Q: The target is a plasmid stabilization system protein from Campylobacterota, possibly one domain of it: MVYNIQYDPKALKQLKKLDKSIALLILDGIEEFASNPVLTKIKKLKTPFDGAYRLRICDYRVVFYQEDNLMLISKIAHRKDVYI

The starting minibinder has 93 residues: MKKFEKFLEKAPFIDPDDLKSLMKAVKEKVDKNKFSKKELAKFVRDILLAFVDMEAADEEEDNGEPFDSDELKNMSDEEYIEAYEYLKKKYLQ

Predicted complex (target, then binder):
């Protein structure tokens, strides 16, 4: 695994609110990226998410920060809700 | 035409249904909180910037066309409040 994954408590709460099949799809997508990072799969975000990246999984967006070998998941939400 | 309305003309990739959904959520937060004018402008600014940046990132990934959203950063507090009222009236009334 190229990155170690950590979840911010807010992101864990968001994940737990999702249907189990959706949550598993998102978790699998995050793990796949962490083990084989393909840079075209992510975009660097601007204000107010300065320094974060976005990973797109179906209609969901995963906002994360990267430092060394750490991938810190800060937000998981449907694309329509990720800004709130 | 107001500055925000003119900006939206430059971003045809933004789906009106997504703006409607966004405005439903924004209005709920504003109704539940007693924002000053300055707080409301900042909240709307942060939300609109995040929304446009994410939609632009999606568009760039799908079609390779970068979009410069920095024009929104140059709006005044009053212009953000006007944008909020415009979007609220257009999509929630």
């Amino acid at each position: 695994m190229v990155y170690n994954i950590q979840y911010d408590p807010k992101a864990l709460k968001q994940l737990k609110k999702l249907d189990k099949s959706i949550a598993l799809l998102i978790l699998d997508g995050i793990e796949e990226f962490a083990s084989n990072p393909v840079l075209t799969k992510i975009k660097k975000l601007k204000t107010p998410f300065d320094g974060a990246y976005r990973l797109r999984i179906c209609d969901y967006r995963v906002v994360f920060y990267q430092e060394d070998n750490l991938m810190l998941i800060s937000k998981i939400a449907h694309r329509k809700d990720v800004y709130i | 035409m107001k500055k925000f309305e003119k900006f939206l003309e430059k971003a045809p990739f933004i789906d009106p249904d997504d703006l409607k959904s966004l405005m439903k959520a924004v209005k709920e937060k504003v109704d539940k909180n007693k924002f000053s004018k300055k707080e409301l402008a900042k909240f709307v600014r942060d939300i609109l910037l995040a929304f446009v940046d994410m939609e632009a990132a999606d568009e760039e990934e799908d079609n390779g066309e970068p979009f410069d959203s920095d024009e929104l950063k140059n709006m005044s507090d009053e212009e953000y409040i006007e944008a909020y009222e415009y979007l609220k009236k257009k999509y929630l009334q």

Where do they meet?

A: The target offers strands bearing Lys43, Leu45, Arg54, Arg56 and Arg61, and loops bearing Lys46 to Phe49, Arg79 and Val82 to Ile84. The binder faces them with its second and third helices. All structures and outcomes here are model predictions, not measurements.

Q: The binder's Glu9, in helix 1, makes no lasting target contact. Would p.Glu9Lys be expected to bind less well than the parent sequence, the best design so far?

A: No, about as well, so the parent stays. Lysine makes no contact either. The binder's Asp18 loses its salt bridge to target Lys80, at no apparent cost.

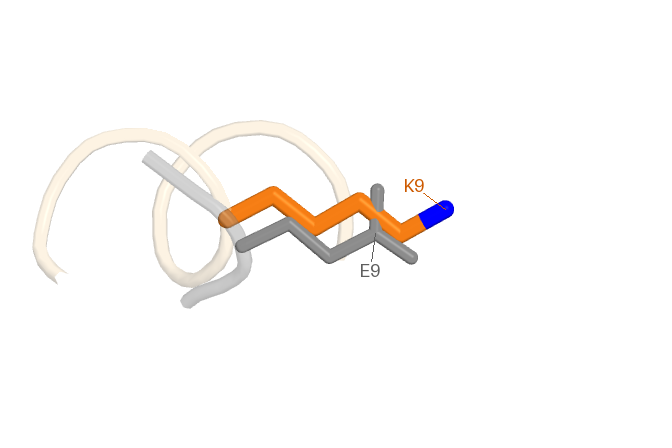
The p.Glu9Lys site, with no target residue near enough to draw; close-ups show old side chains gray, new ones orange and target residues blue. Dashes in these pictures mark polar contacts in a single prediction; some don't hold up in repeat predictions, and the text doesn't count them.

Q: In helix 3, binder Asp53 rests against target Lys46 and hydrogen-bonds to its backbone, while binder Glu61 forms salt bridges with target Arg54 and Arg56. Any predicted penalty from p.Asp53Gln+p.Glu61Asp?

A: Yes, so the pair is dropped. The mutant has no reliable bound arrangement, and this result alone cannot separate the edits.

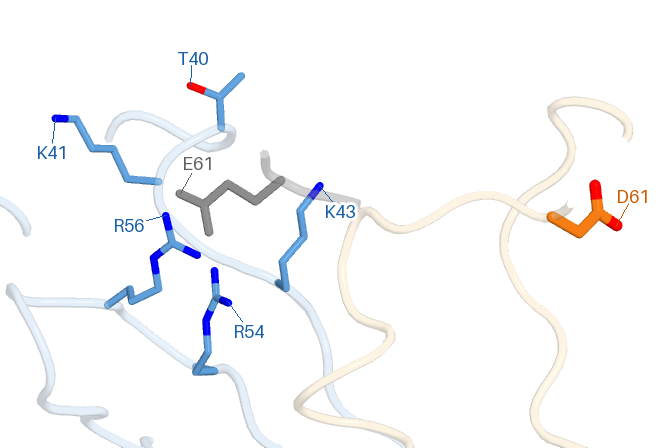
The p.Glu61Asp edit laid onto the parent's pose, near target Lys43, Arg54 and Arg56.

Q: Binder Phe51, in helix 3, leans on target Tyr83. Does p.Phe51Gln weaken or strengthen modelled binding?

A: It weakens it, and the placement becomes uncertain. A polar amide probably covers the tyrosine ring poorly.

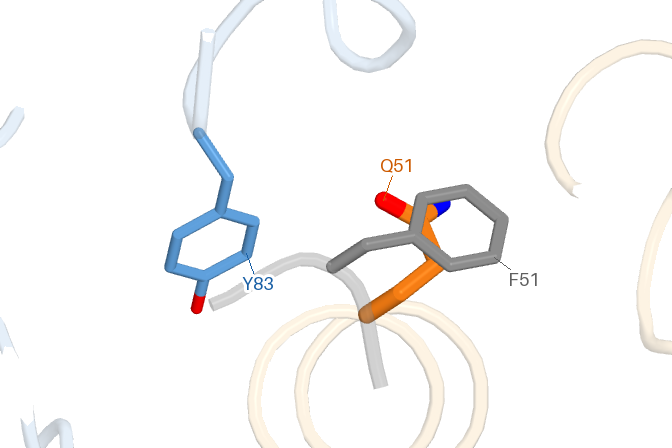
The p.Phe51Gln edit beside target Tyr83.

Q: At that same contact, is p.Phe51Leu predicted to be the better binder?

A: No, comparable, so Phe51 stays. Leucine still meets target Tyr83, suggesting that a sizeable hydrophobic group is enough. Elsewhere, binder Asp15 pairs with target Arg79 and binder Asp53 reaches target Leu45, while the Lys80 bridge goes.

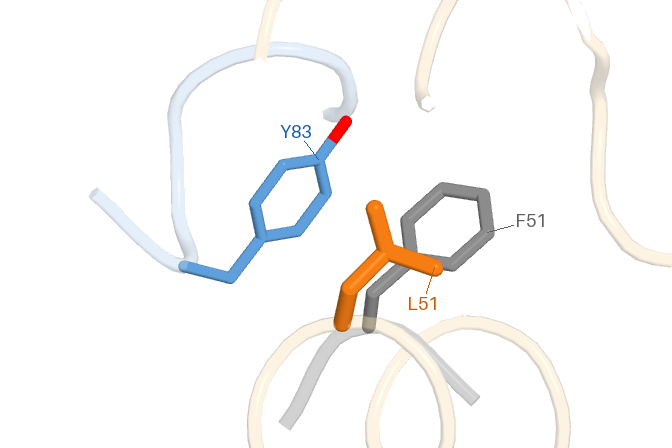
The p.Phe51Leu edit beside target Tyr83.

Q: Target Tyr83 also touches binder Leu22, in helix 2, and hydrogen-bonds with binder Glu55, in helix 3. Does p.Leu22Phe+p.Glu55Asp give the target a stronger predicted partner?

A: No, a weaker one, with no dependable pose. Phenylalanine may crowd the tyrosine, or the shorter aspartate may miss its hydrogen bond.

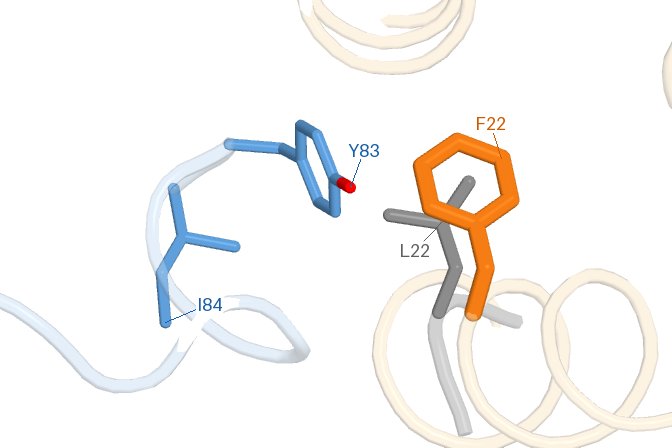
The p.Leu22Phe edit near target Tyr83 and Ile84.

Q: Back to binder Glu61 and its bridges to target Arg54 and Arg56. Would p.Glu61Asp alone be expected to bind less well?

A: Yes, and the docking is uncertain. The charge is unchanged, so reach probably matters. This edit could account for the earlier loss alongside p.Asp53Gln.

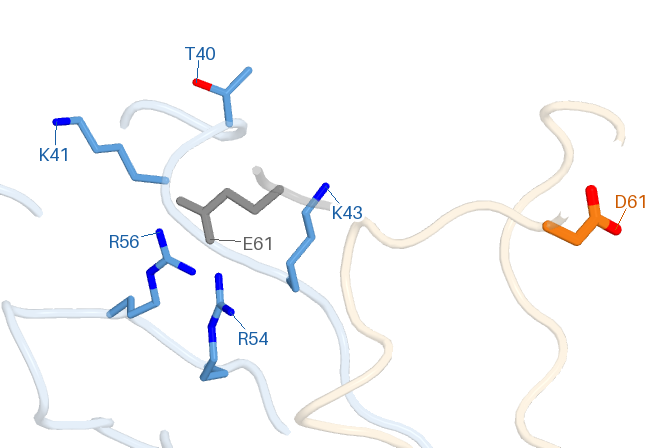
The lone p.Glu61Asp edit laid onto the parent's pose, near target Arg54 and Arg56.

Q: Binder Leu22 lies against target Tyr83. Any computed penalty from p.Leu22Glu?

A: Yes, a penalty, and no convincing complex emerges. A carboxylate likely suits this hydrophobic contact poorly, even with target Lys80 nearby.

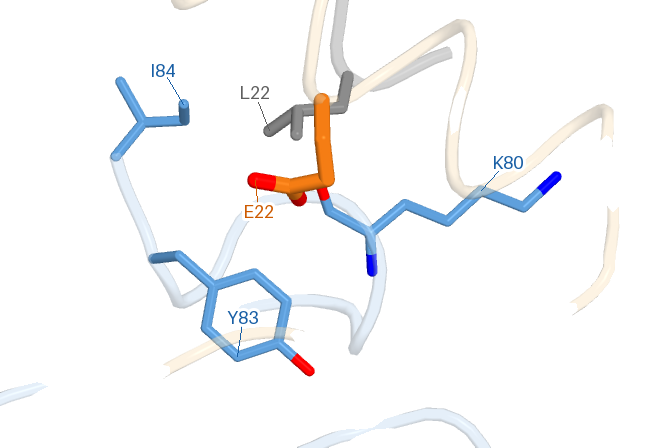
The p.Leu22Glu edit near target Lys80, Tyr83 and Ile84.

Q: Binder Ile47, in helix 3, sits against target Ile84. Does p.Ile47Val weaken or strengthen predicted binding?

A: Neither, so the parent stands. Valine keeps the contact, suggesting that the extra carbon is dispensable. The bridge to target Lys80 again disappears.

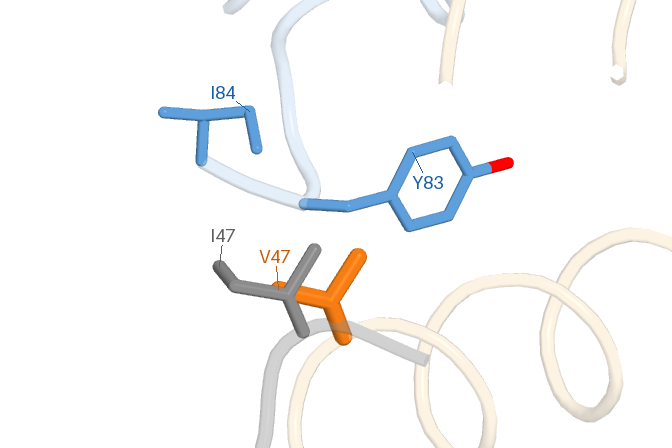
The p.Ile47Val edit near target Tyr83 and Ile84.

Q: Binder Asp18, in helix 2, pairs with target Arg79 and Lys80. Binder Met54, in helix 3, nestles among target Leu45, Phe49, Arg54, Val82 and Tyr83. Is p.Asp18Glu+p.Met54Asp predicted to bind better?

A: No, worse, with no trustworthy pose. Burying a charge in that largely hydrophobic pocket is the likelier cause, though neither edit is isolated.

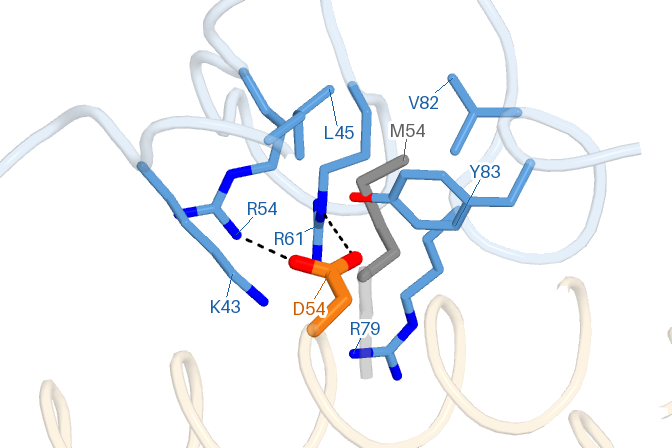
The p.Met54Asp edit among target Leu45, Arg54, Val82 and Tyr83.

Q: Binder Phe51 contacts target Tyr83, while binder Lys73, in helix 4, has no stable contact. Does p.Phe51Ser+p.Lys73Val make a stronger partner in the model?

A: No, a weaker one, without a clear placement. Small, polar serine probably leaves the tyrosine uncovered, echoing the glutamine result, but valine may contribute.

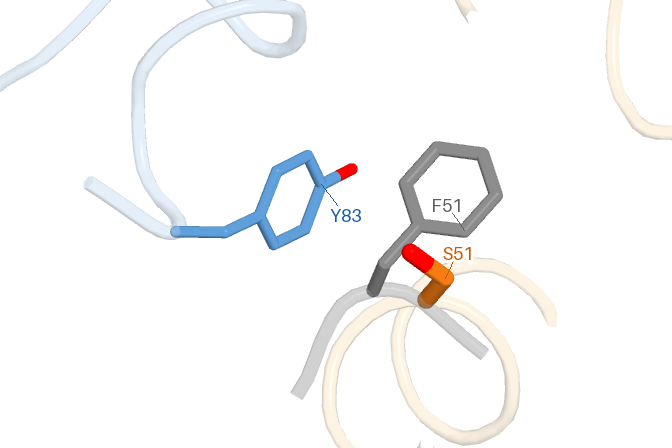
The p.Phe51Ser edit laid onto the parent's pose, beside target Tyr83.

Q: Binder Glu60, in helix 3, only grazes target Lys43. Would p.Glu60Ala be expected to bind less well?

A: Yes, and the pose becomes unreliable. So slight a contact hardly explains it, though lost attraction to this positive surface might.

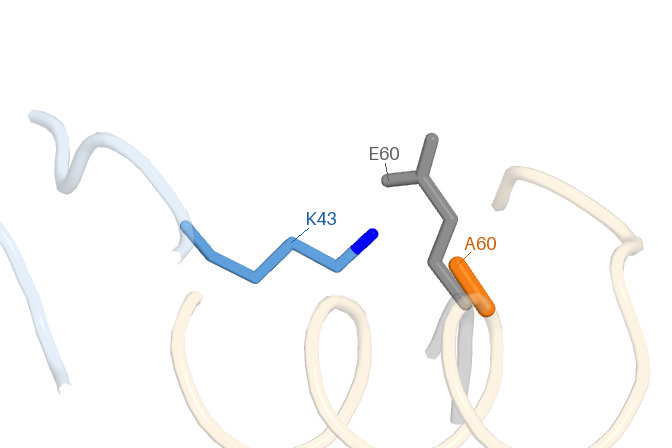
The p.Glu60Ala edit near target Lys43.

Q: Binder Val26, in helix 2, just brushes target Ile84. Any predicted penalty from p.Val26Ile?

A: None, and no bonus either, so valine stays. Isoleucine's contact is equally marginal.

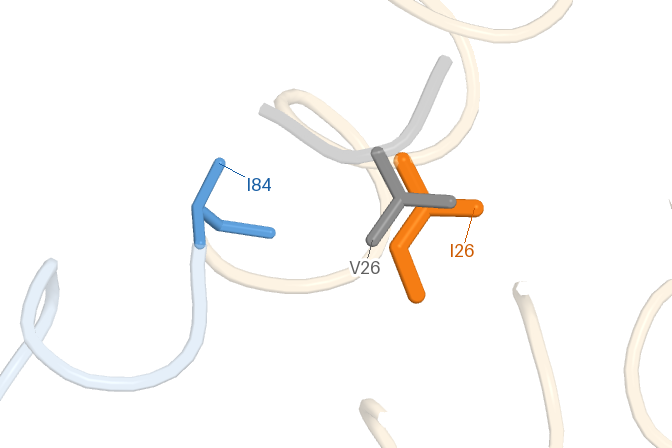
The p.Val26Ile edit near target Ile84.

Q: Binder Ala57, in helix 3, lies against target Lys43. Does p.Ala57Glu weaken or strengthen computed binding?

A: It weakens it, leaving the docking unresolved. The charge looks complementary, but there may be room only for a small side chain.

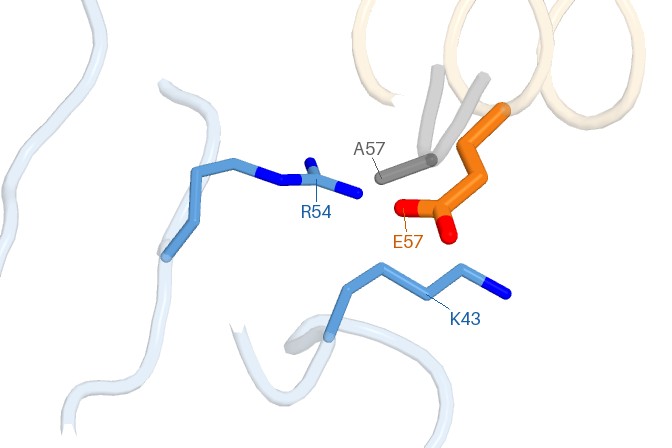
The p.Ala57Glu edit near target Lys43 and Arg54.

Q: Binder Asp62, in helix 3, bridges to target Arg56, and binder Ser69, in a loop, skims target Lys46. Is p.Asp62Glu+p.Ser69Tyr predicted to be the better binder?

A: No, worse, with no reliable arrangement. The longer acid might misalign the bridge, or tyrosine might crowd the target's loop.

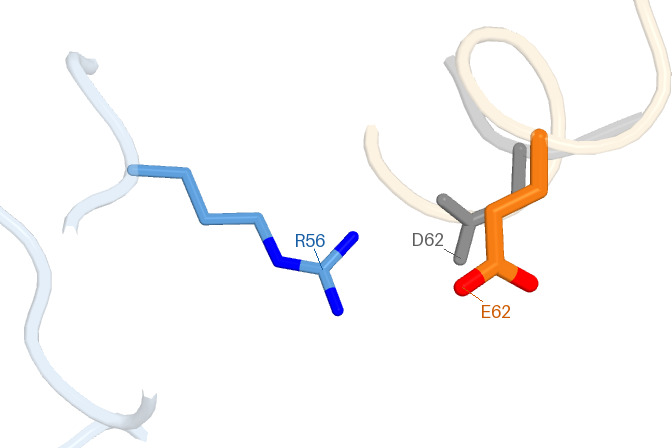
The p.Asp62Glu edit beside target Arg56.

Q: Binder Met54 fills its pocket, and binder Glu61 pairs with target Arg54 and Arg56. Does p.Met54Lys+p.Glu61Trp give a stronger predicted partner?

A: No, a weaker one, and its position is uncertain. Either edit could be responsible: lysine brings positive charge near target arginines, while tryptophan cannot form salt bridges.

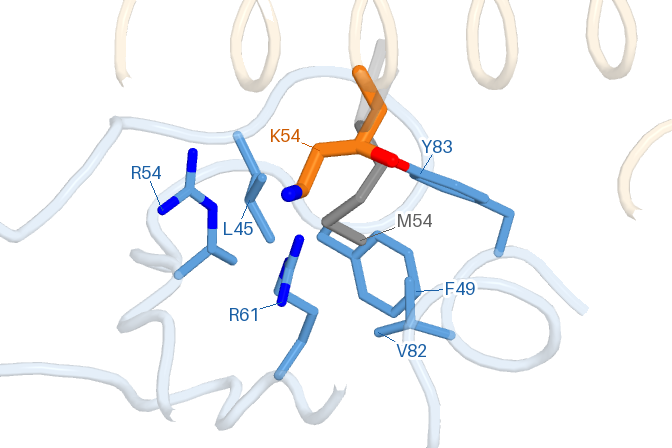
The p.Met54Lys edit among target Leu45, Phe49, Arg54, Val82 and Tyr83.

Q: Neither the binder's loop residue Asp15 nor its Lys73 holds a steady target contact. Would p.Asp15Lys+p.Lys73Trp be expected to bind less well?

A: No, better, and this mutant becomes the parent sequence. Trp73 settles against target Thr47, Lys15 makes no lasting contact, and the bridge to target Lys80 is lost. The broad indole ring plausibly extends the interface, but neither edit is tested alone.

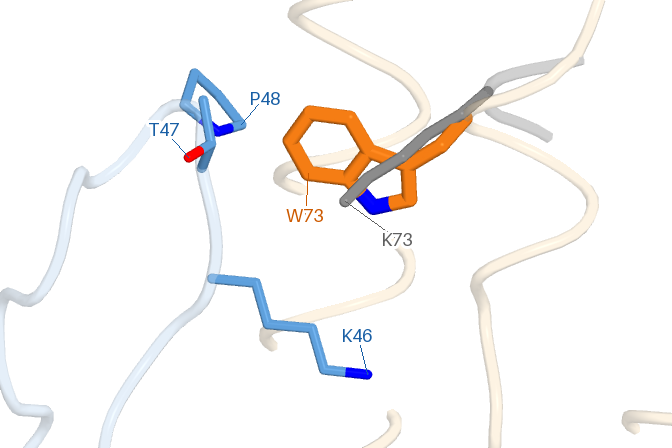
The p.Lys73Trp edit near target Lys46, Thr47 and Pro48.

Q: In this parent, binder Met54 touches target Leu45, Phe49, Arg54 and Val82. Any modelled penalty from p.Met54Ile?

A: None, and no bonus, so methionine stays. Isoleucine keeps those contacts, and binder Ala57 now meets target Arg54. The pocket seems to accept either hydrophobic shape.

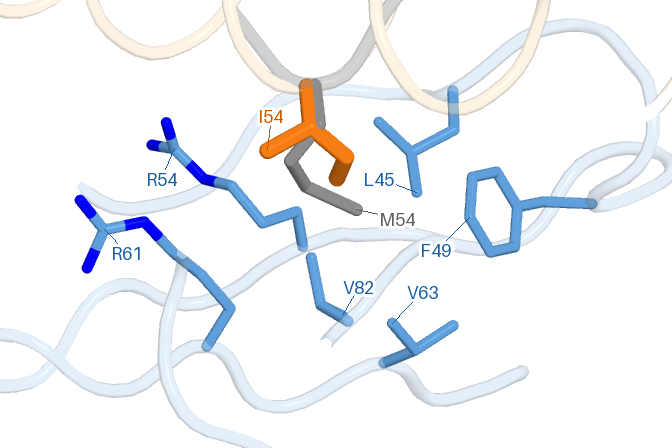
The p.Met54Ile edit among target Leu45, Phe49, Arg54 and Val82.

Q: Binder Asp53 still rests on target Lys46 and hydrogen-bonds to its backbone. Does p.Asp53Gln alone weaken or strengthen predicted binding?

A: It strengthens it greatly, and the edit is kept. Gln53 lies against target Leu45 and Phe49 and hydrogen-bonds to the backbone of target Lys46 and Thr47. Binder Trp73 shifts its packing to Lys46 and hydrogen-bonds to the Thr47 backbone, while binder Ala57 gains target Arg54.

Glutamine is longer, neutral and able to donate as well as accept hydrogen bonds, which probably suits exposed backbone beside hydrophobic residues. Its earlier pairing with p.Glu61Asp may have masked the benefit, although that parent also lacked Lys15 and Trp73.

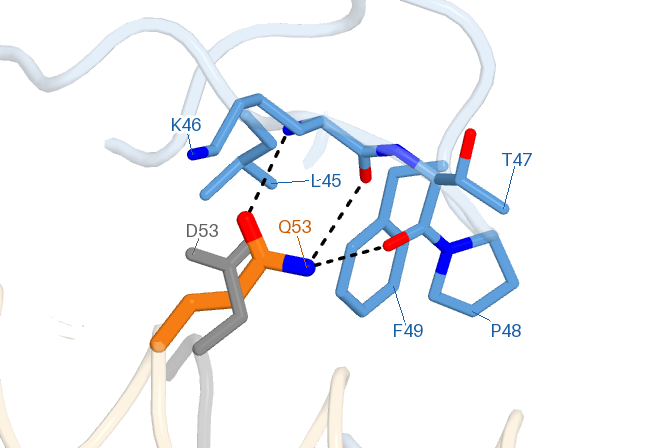
The p.Asp53Gln edit beside target Leu45, Lys46, Thr47, Pro48 and Phe49.

Q: Which design is best overall?

A: The one carrying p.Asp15Lys+p.Asp53Gln+p.Lys73Trp, predicted to bind far better than the start, with a confidently modelled interface: MKKFEKFLEKAPFIKPDDLKSLMKAVKEKVDKNKFSKKELAKFVRDILLAFVQMEAADEEEDNGEPFDSDELWNMSDEEYIEAYEYLKKKYLQ

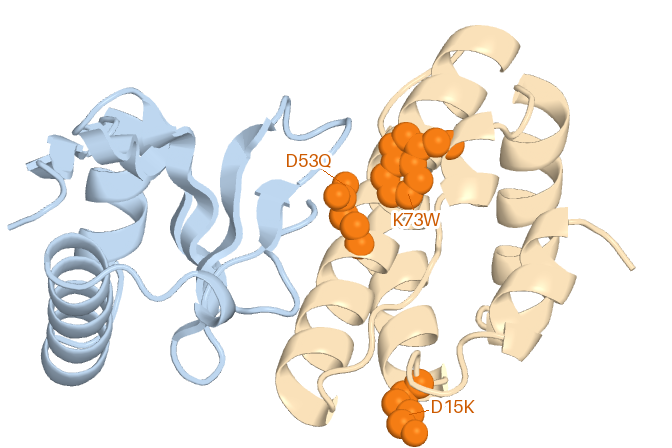
The final complex, with the target pale blue, the binder pale orange and side chains that differ from the start as orange spheres.

Q: What does this target want from a binder?

A: The predictions favor acids facing its positive surface. Binder Asp58, Glu61 and Asp62 engage the target's cluster of Arg54, Arg56 and Arg61. Binder Glu60, Asp70 and Asp18 pair with target Lys43, Lys46 and Arg79, respectively.

They also favor hydrophobic packing: methionine or isoleucine at binder position 54 by target Phe49 and Val82, Leu22 and either phenylalanine or leucine at 51 against target Tyr83, and isoleucine or valine at 47 by target Ile84. Binder Ala50 and Ala25 add close contacts there. Along the target loop from Lys46 to Phe49, binder Gln53 has the clearest support, with Trp73 a likely helper.

They argue against shortening binder Glu61, removing the acid at 60, or putting glutamate in place of Ala57. Polar side chains at 22 and 51 also fare poorly, as do charges at 54, though those appear only in paired edits.